A tyrosine sits in a glycine-rich loop of Immunity protein 26 from Bradyrhizobium, just ahead of a helix carrying two lysines. That patch, with its neighboring arginines, is the site for an 83-residue helical minibinder.

Target sequence: MQMKLPYEEGSIFAMPLRNGGFARGVVARSPRGGRVLLGYFFGARLETSASATLDDLHPNLAVAKIRFGDLGLIEGRWLVIGKVPNWHRKDWPIPDFVRRDPISRKAWLVRYLNDEPLRSVSEPLSGYDDMQLLESDGLYGAGAAEAKISKLLALQLN

Starting binder: GLSLKELFKLALGLDEEEAEENVKDLKRAVRAKKRARAAAGESSGSSSESDEETYEEVAPYFAPKGDPELHRQVVEQLREELG

Predicted starting complex, target first:
């Protein structure tokens, strides 16, 4: 069963932040049927979700590129405010991720070498403390994404 | 057994606050789905089999398809924390 989704690839959304205001994000991958998406999240906190210039979202400016659950968008807590002009998914690549098991102290570099954001093509073993700049190969629920981005933007303020 | 928060911290590498938010979102999604099923008449009462089906339907939002062990643990812990 396929429900009509309030978003699509290239959708720009406003996500509420913990300390007020909003952060913009872009749906970079939206598998058929939704659920788990790839998002690019951006700094420069907005005071309102309303009118923002939307043509300044360049992929290299993202503060985080994470897989996230779509419930914030589905429930209307995150608002779709526009779409990236001339959307081409190739301009928004799927990053590598890391999966760590702190009990076994094993870690894997998780690579998506094609356009499949939910299906890795390789997971070679890596050092547990390597790949510190990579995001976790896990899912951020909407609240977790809000918490993560709020902290990243708070750190950027000073 | 590990709580849902501890599962998210360990399995997904979330910090304390991020894991707490994942738990809130997961539990909210489960309660919303139970409510929707009841309103649609799909539940034959408040049985544990009906709840189990709801947990199985919601858990994939929070456990990637490629991690069946995490999915199983999330469903098990949902059963313990929500009944």
């Amino acid at each position: 069963m396929q429900m009509k989704l309030p978003y699509e690839e290239g959708s720009i959304f406003a996500m509420p932040l913990r300390n007020g205001g909003f952060a913009r994000g872009v749906v970079a991958r939206s598998p058929r049927g939704g659920r788990v998406l790839l998002g690019y999240f951006f700094g420069a906190r907005l005071e309102t979700s309303a009118s923002a210039t939307l043509d300044d979202l360049h992929p290299n400016l993202a503060v985080a590129k994470i897989r996230f659950g779509d419930l914030g968008l589905i429930e209307g807590r995150w608002l779709v405010i526009g779409k990236v002009p001339n959307w081409h998914r190739k301009d928004w690549p799927i990053p590598d991720f890391v999966r760590r098991d702190p009990i076994s102290r094993k870690a894997w570099l998780v690579r998506y070498l094609n356009d499949e954001p939910l299906r890795s093509v390789s997971e070679p073993l890596s050092g547990y403390d390597d790949m510190q700049l990579l995001e976790s190969d896990g899912l951020y629920g909407a609240g977790a994404a809000e918490a993560k981005i709020s902290k990243l933007l708070a750190l950027q303020l000073n | 057994g590990l709580s849902l928060k501890e599962l998210f911290k360990l399995a997904l590498g979330l910090d304390e606050e991020e894991a707490e938010e994942n738990v809130k979102d997961l539990k909210r999604a489960v309660r919303a789905k139970k409510r929707a099923r009841a309103a649609a008449g799909e539940s034959s009462g408040s049985s544990s089999e009906s709840d189990e089906e709801t947990y199985e339907e919601v858990a994939p939002y929070f456990a990637p398809k490629g991690d069946p062990e995490l999915h199983r643990q999330v469903v098990e812990q949902l059963r313990e924390e929500l009944g």

Every structure and binding outcome here is computed, and none comes from an experiment. Each round makes several changes to the template, meaning the best design so far. Changes are always in the binder, and target residues are marked as such.

Problem: Round 1 tries E18H and N22S in the binder's second helix. E18 rests against target K148 and forms a salt bridge with target K151, while N22 hydrogen-bonds to the target backbone at L139 and G141. Keep or toss?

Solution: Toss; predicted binding worsens. No reliable pose emerges. Mostly neutral histidine is probably a poor partner for lysine, and serine may be too short to reach the backbone.

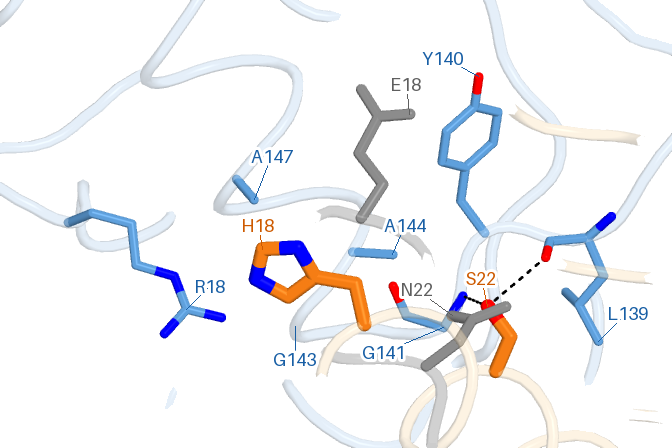
E18H and N22S, with old side chains gray, new ones orange, and target residues including L139, Y140 and G141 blue. Dashes in these pictures mark polar contacts in a single prediction; the text follows the consensus of the predictions, so the two can differ.

Problem: Round 2 makes E17D and E18Y. E17 pairs with target R18 and touches target A147, while E18 meets the two target lysines. What is the impact on binding strength?

Solution: Predicted strength decreases. D17 holds no steady contact, and Y18 lies against target Y140 and K148 without a salt bridge. Binder D15 also loses its bridge to target K151. Aromatic packing apparently cannot replace the missing charge pairs.

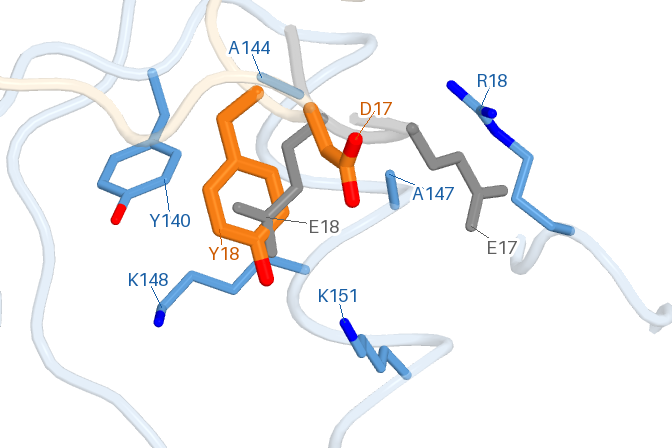
E18Y and E17D near target R18, Y140, K148 and K151.

Problem: Round 3 combines L10Y, G13A, L14A and F62I. L10 leans on target P102, G13 grazes target S136, L14 meets target Y140, and F62 meets target L71. Does this make a weaker binder?

Solution: Yes, weaker by prediction, with no trustworthy pose. Three hydrophobic contacts are reshaped at once, which may spoil the fit, though no single change can be blamed.

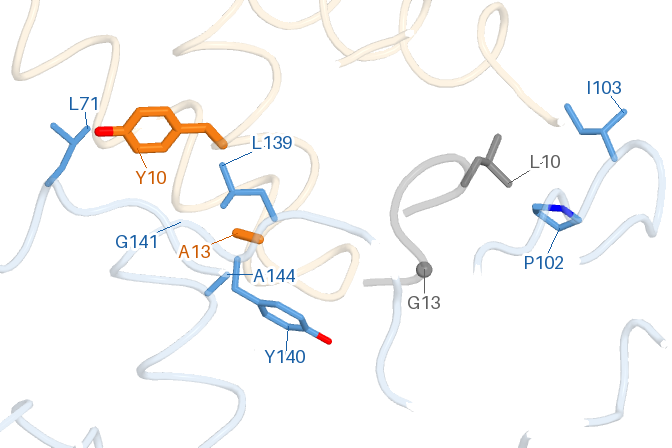
L10Y and G13A, laid onto the template's pose, with target P102, I103 and Y140.

Problem: Round 4 brings L12I, E18M, E21Q and F62M. The backbone of L12 hydrogen-bonds to target S136, E18 and E21 pair with target K151 and R18 respectively, and F62 touches target L71. What does this do to affinity?

Solution: It lowers predicted affinity, and the binder's placement is uncertain. Neutralizing two glutamates that face a positive surface is a plausible cause.

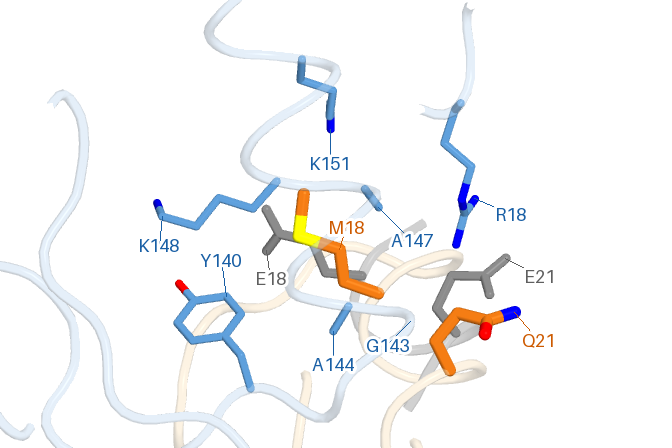
E18M and E21Q with target R18, K148 and K151.

Problem: Round 5 tests L10Y, L14Y, D25A and A29L. The old leucines contact target P102 and Y140, and A29 brushes target L71. D25 pairs with target R77 and hydrogen-bonds to the target backbone at A142 and G143. What happens to binding?

Solution: It likely goes down sharply, and no dependable pose is found. A carboxylate suits the exposed backbone NH groups at the start of a target helix. Alanine cannot accept those bonds, though the three bulkier side chains may also contribute.

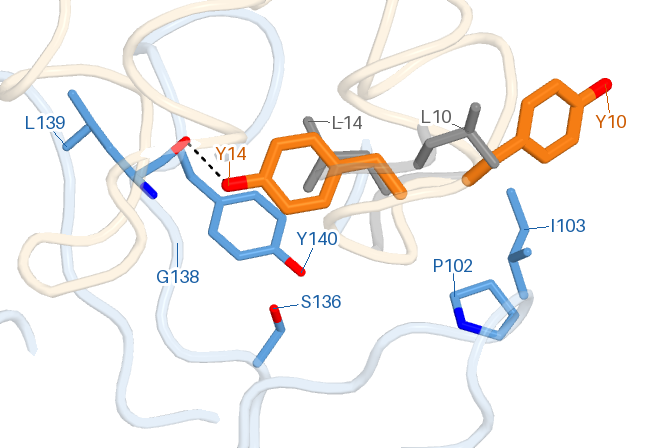
L14Y and L10Y with target P102, S136 and Y140.

Problem: Round 6 pairs L12Q with K65P. L12, in the first helix, holds target S136 through its backbone, and the loop residue K65 has no lasting contact. Keep or toss?

Solution: Keep; predicted binding improves greatly, and this becomes the template. Q12 retains the backbone bond, nestles against target G138 and L139, and hydrogen-bonds to the latter's backbone. P65 makes no steady contact, but nearby P60, F62 and P64 gain contacts with target R35, G141 and L139 respectively. N22 and D25 each lose one bond to the target backbone. Glutamine's amide seems to suit the exposed target loop, and proline may stiffen the binder's own loop, but their effects cannot be separated.

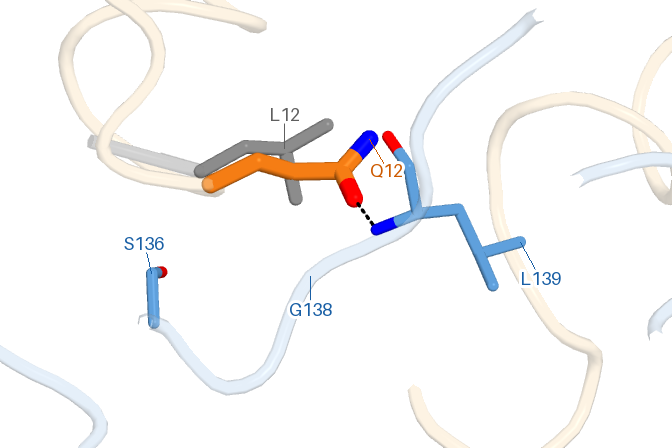
L12Q beside target S136, G138 and L139.

Problem: Round 7 makes D25E, P60S, Y61R and F62Y. D25 holds target R77 and G143, while the other three, in the third helix, together cover target R35, L71 and G141. How is binding strength affected?

Solution: Computed strength is about the same, so the template stays. E25 loses the salt bridge but bonds to the target backbone at A142 and G143. S60 and Y62 contribute little contact, and R61 sits against the like-charged target R35. Either these positions are tolerant or gains offset losses.

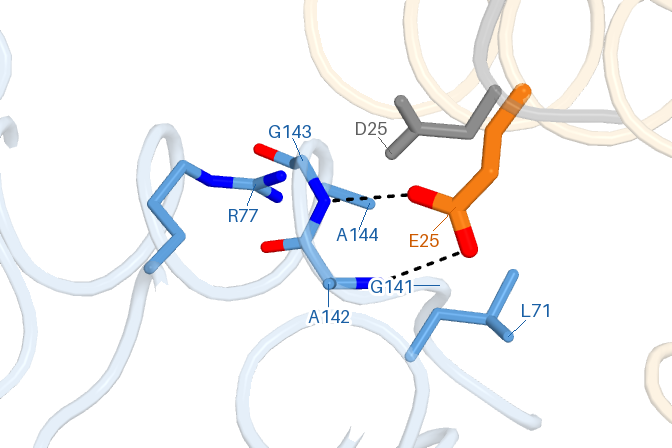
D25E with target L71, R77, A142 and G143.

Problem: Round 8 tries E17Y, D25F, R28Q and P64W. In the template, E17, D25 and R28 form salt bridges with target K151, R77 and E75 respectively, and P64 rests on target L139. Is the binder weaker for it?

Solution: Yes, it is predicted to be far weaker, and the pose shifts. Y17 lies against target R18 and A147, F25 meets target G69, Y140 and G141, and Q28 and W64 only skim the surface. The rings appear to be poor substitutes for acidic side chains here.

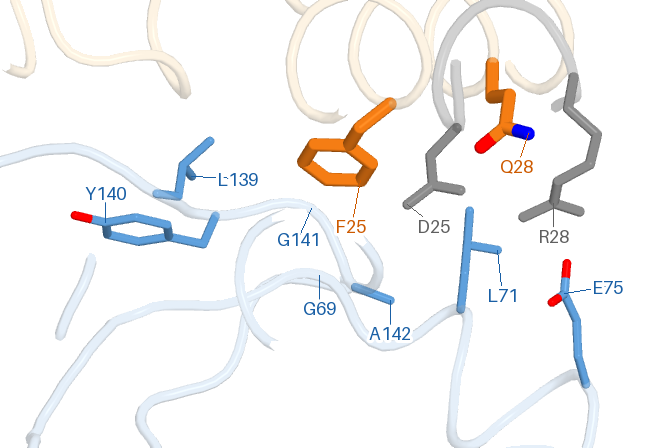
D25F and R28Q with target G69, L71, E75 and Y140.

Problem: Round 9 combines E18D, A29V, Y61Q and A63L. E18 touches target A144 and K148 and pairs with target K151. Y61 covers target R35 and L71, while the alanines graze target L71 and L139. What do these changes do to affinity?

Solution: They lower modelled affinity a great deal, leaving no convincing pose. Aspartate keeps the charge but may lack the reach, and losing the ring of Y61 could matter too.

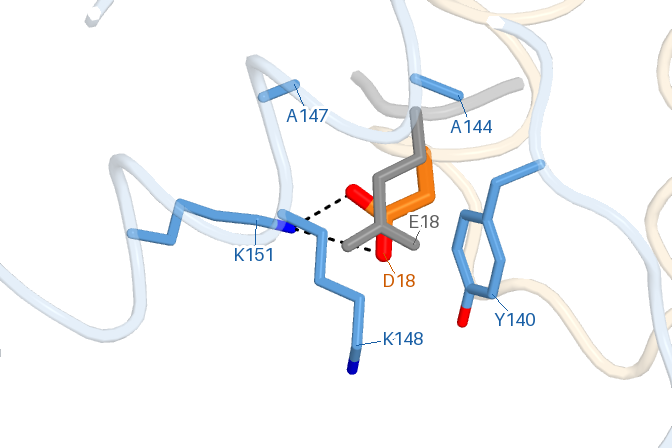
E18D with target A144, K148 and K151.

Problem: Round 10 introduces E56R, A63I, G66D and Q73L, spanning the third helix, the next loop and the fourth helix. A63 lightly touches target L139, and the rest have no steady contact. What happens to binding in this variant?

Solution: It likely goes up, and all four changes join the template. I63 still only brushes target L139 and the others gain no partner, so the contacts do not explain the improvement.

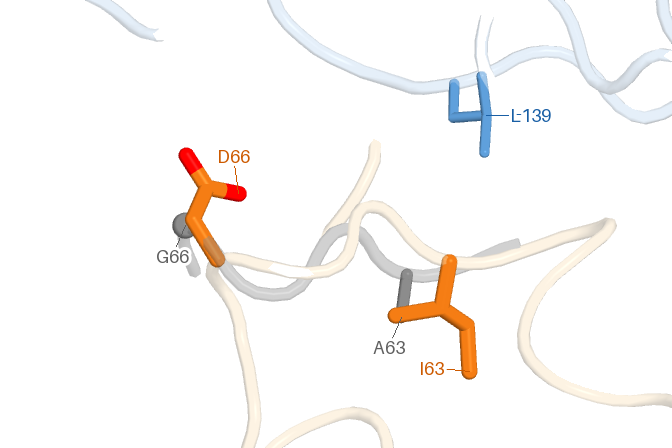
G66D and A63I with target L139.

Problem: Round 11 makes E21R and Y61R. E21 pairs with target R18 and lies against target G143, while Y61 rests on target R35 and L71. Keep or toss?

Solution: Toss; predicted binding is much worse, in a different pose. R21 has no stable partner, and R61 now meets target R67, R99 and E123. Since Y61R was tolerated among the changes of round 7, the likelier culprit is repulsion between binder R21 and target R18.

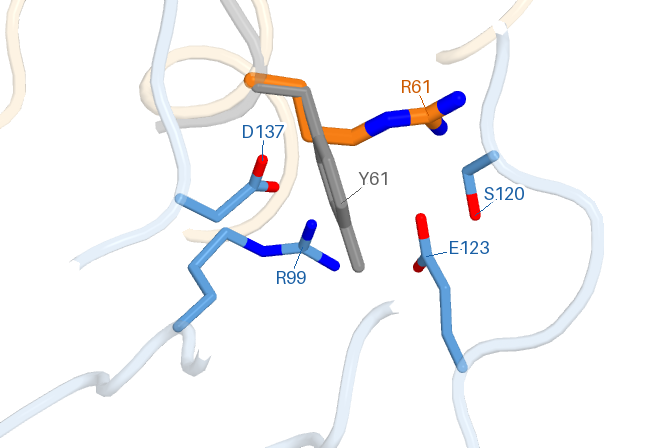
Y61R with target R99, S120 and E123, the old binder laid onto the new pose.

Problem: Round 12 tests E17R and D25S. E17 now bridges target R18 and K151, and D25 holds target R77 and the backbone of target G143. What is the effect on binding strength?

Solution: Computed strength decreases steeply, and the binder docks differently. R17 ends up near the like-charged target R77, while S25 scarcely reaches target L71 and G141. The second helix probably needs its negative charge to settle on this patch.

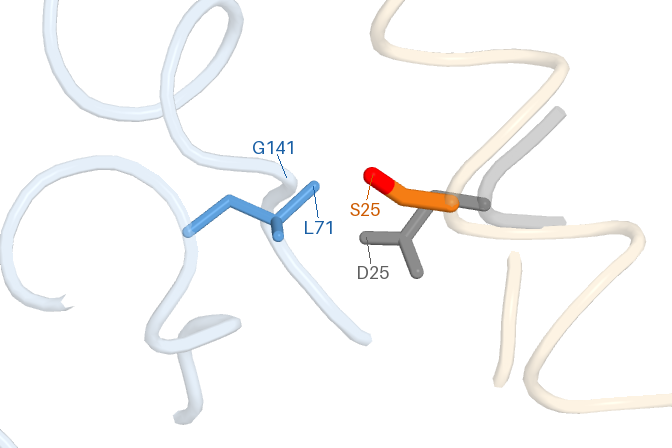
D25S with target L71 and G141, the old binder laid onto the new pose.

Problem: Round 13 pairs L14I with E18L. L14, in a loop, lies against target Y140, and E18 engages target K148 and K151. Does this weaken the binder?

Solution: Yes, predicted binding is far weaker. I14 moves to target G138, and L18 takes over at target Y140, abandoning the lysines. D25 also loses its bridge to target R77. A hydrophobic contact seems a poor trade for those charge pairs.

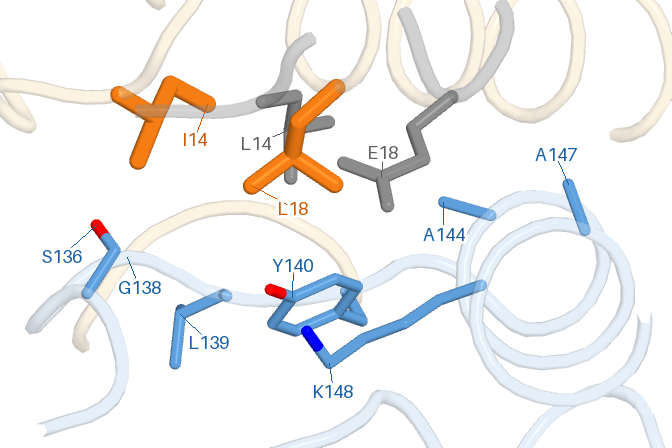
E18L and L14I with target G138, Y140 and K148.

Problem: Round 14 brings G13S, E17N, E18K and E21L. G13 grazes target S136, and the three glutamates share target R18 and K151 as salt-bridge partners. What does this do to affinity?

Solution: It lowers expected affinity severely, and no reliable pose remains. Removing three acids and adding a lysine probably turns attraction into repulsion.

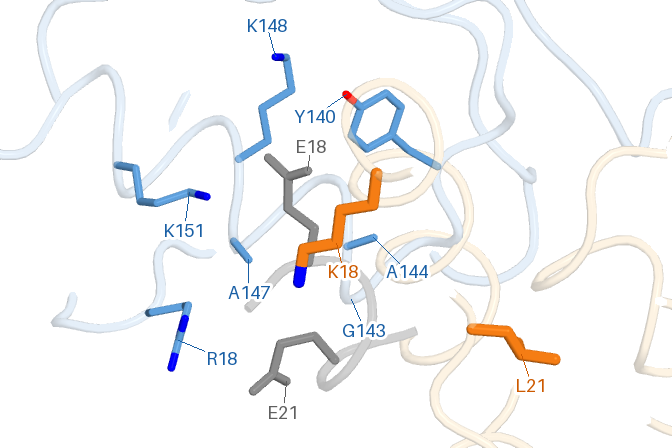
E18K and E21L, laid onto the template's pose, with target R18, K148 and K151.

Problem: Round 15 makes R28A, V30A, P68K and G83Q. R28, on the second helix, pairs with target E75 but also sits close to target R77. The others have no steady contact. What happens to binding?

Solution: It likely goes up, and this is the new template. None of the new residues holds on to the target. Relieving repulsion from target R77 may outweigh the lost salt bridge, although the other changes could help through the binder's fold. Round 8 also removed R28 and fared badly, but it removed two acids as well.

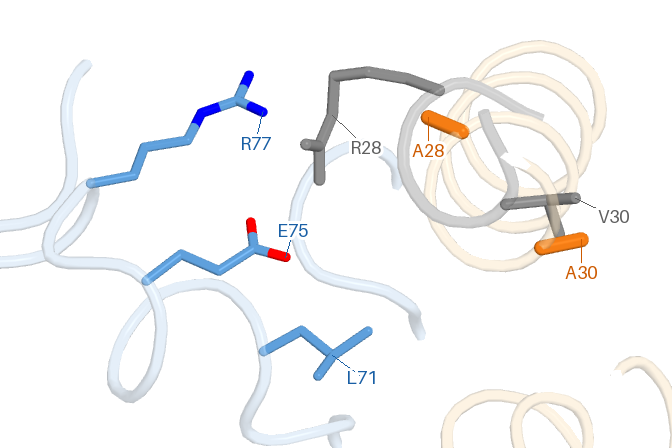
R28A and V30A with target L71, E75 and R77.

Problem: Round 16 tries Q12G and E18M. Q12 hydrogen-bonds to target S136 and L139 and touches target G138. E18 lies along target Y140, A144 and K148 and pairs with target K151. Keep or toss?

Solution: Toss; modelled binding worsens greatly. G12 only skims the target loop. M18 keeps the packing and adds target A147, but has no salt bridge, suggesting that shape alone cannot replace the polar bonds at these two positions.

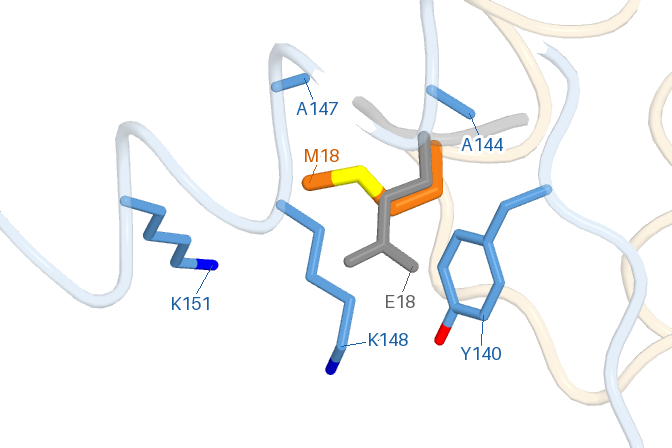
E18M with target Y140, A147, K148 and K151.

Problem: Round 17 combines Q12T, D15Y, I63F and P64E. Q12 grips the target loop, D15 pairs with target K151, and P64 rests on target L139, which I63 brushes. What is the impact on binding strength?

Solution: Predicted strength decreases sharply, with no trustworthy pose. Threonine may be too short to copy glutamine's hydrogen bond, and tyrosine cannot supply the charge of D15, but the four changes cannot be judged separately.

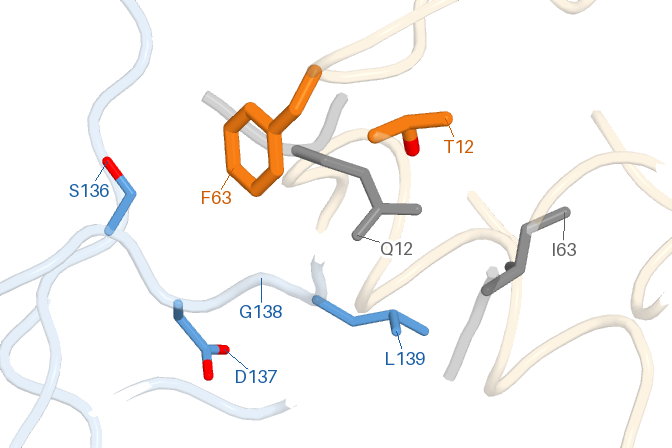
Q12T and I63F with target S136, G138 and L139.

The best design overall comes from round 15 and is predicted to bind far better than the start, with a confidently modelled interface. It carries L12Q and K65P from round 6, E56R, A63I, G66D and Q73L from round 10, and R28A, V30A, P68K and G83Q from round 15.

Final binder: GLSLKELFKLAQGLDEEEAEENVKDLKAAARAKKRARAAAGESSGSSSESDEETYREVAPYFIPPDDKELHRLVVEQLREELQ

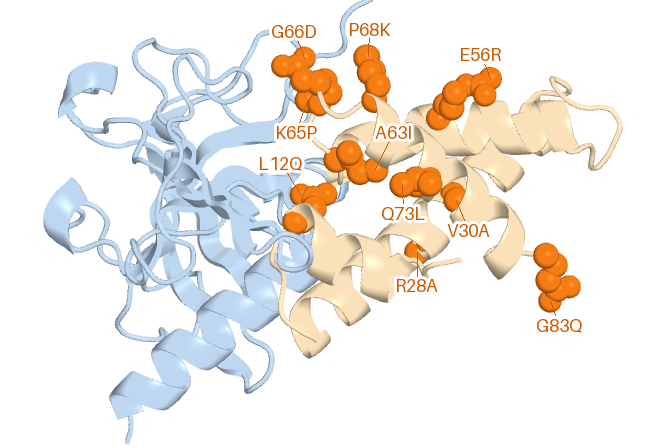
The final complex, with the target pale blue, the binder pale orange, and side chains that differ from the start as orange spheres.

The predictions favor an acidic binder face against target R18, K148 and K151, made of aspartate at position 15 and glutamates at 17, 18 and 21. Every variant replacing E18 fares worse, including the one with aspartate, although that position never changes alone. They also favor side chains that can hydrogen-bond to the target's exposed backbone: glutamine at 12, asparagine at 22 and an acid at 25, where glutamate appears tolerable.

Around this polar center, the best model places nonpolar and aromatic side chains. L10 and L14 meet target P102 and Y140, while P60, Y61, F62, P64 and P65 spread across target R35, L71, L118, L139 and G141. Alanine at 28 seems to suit the neighborhood of target R77. The predictions argue against putting positive charge on the acidic face, shortening its glutamates or Q12, and trading salt bridges for hydrophobic bulk.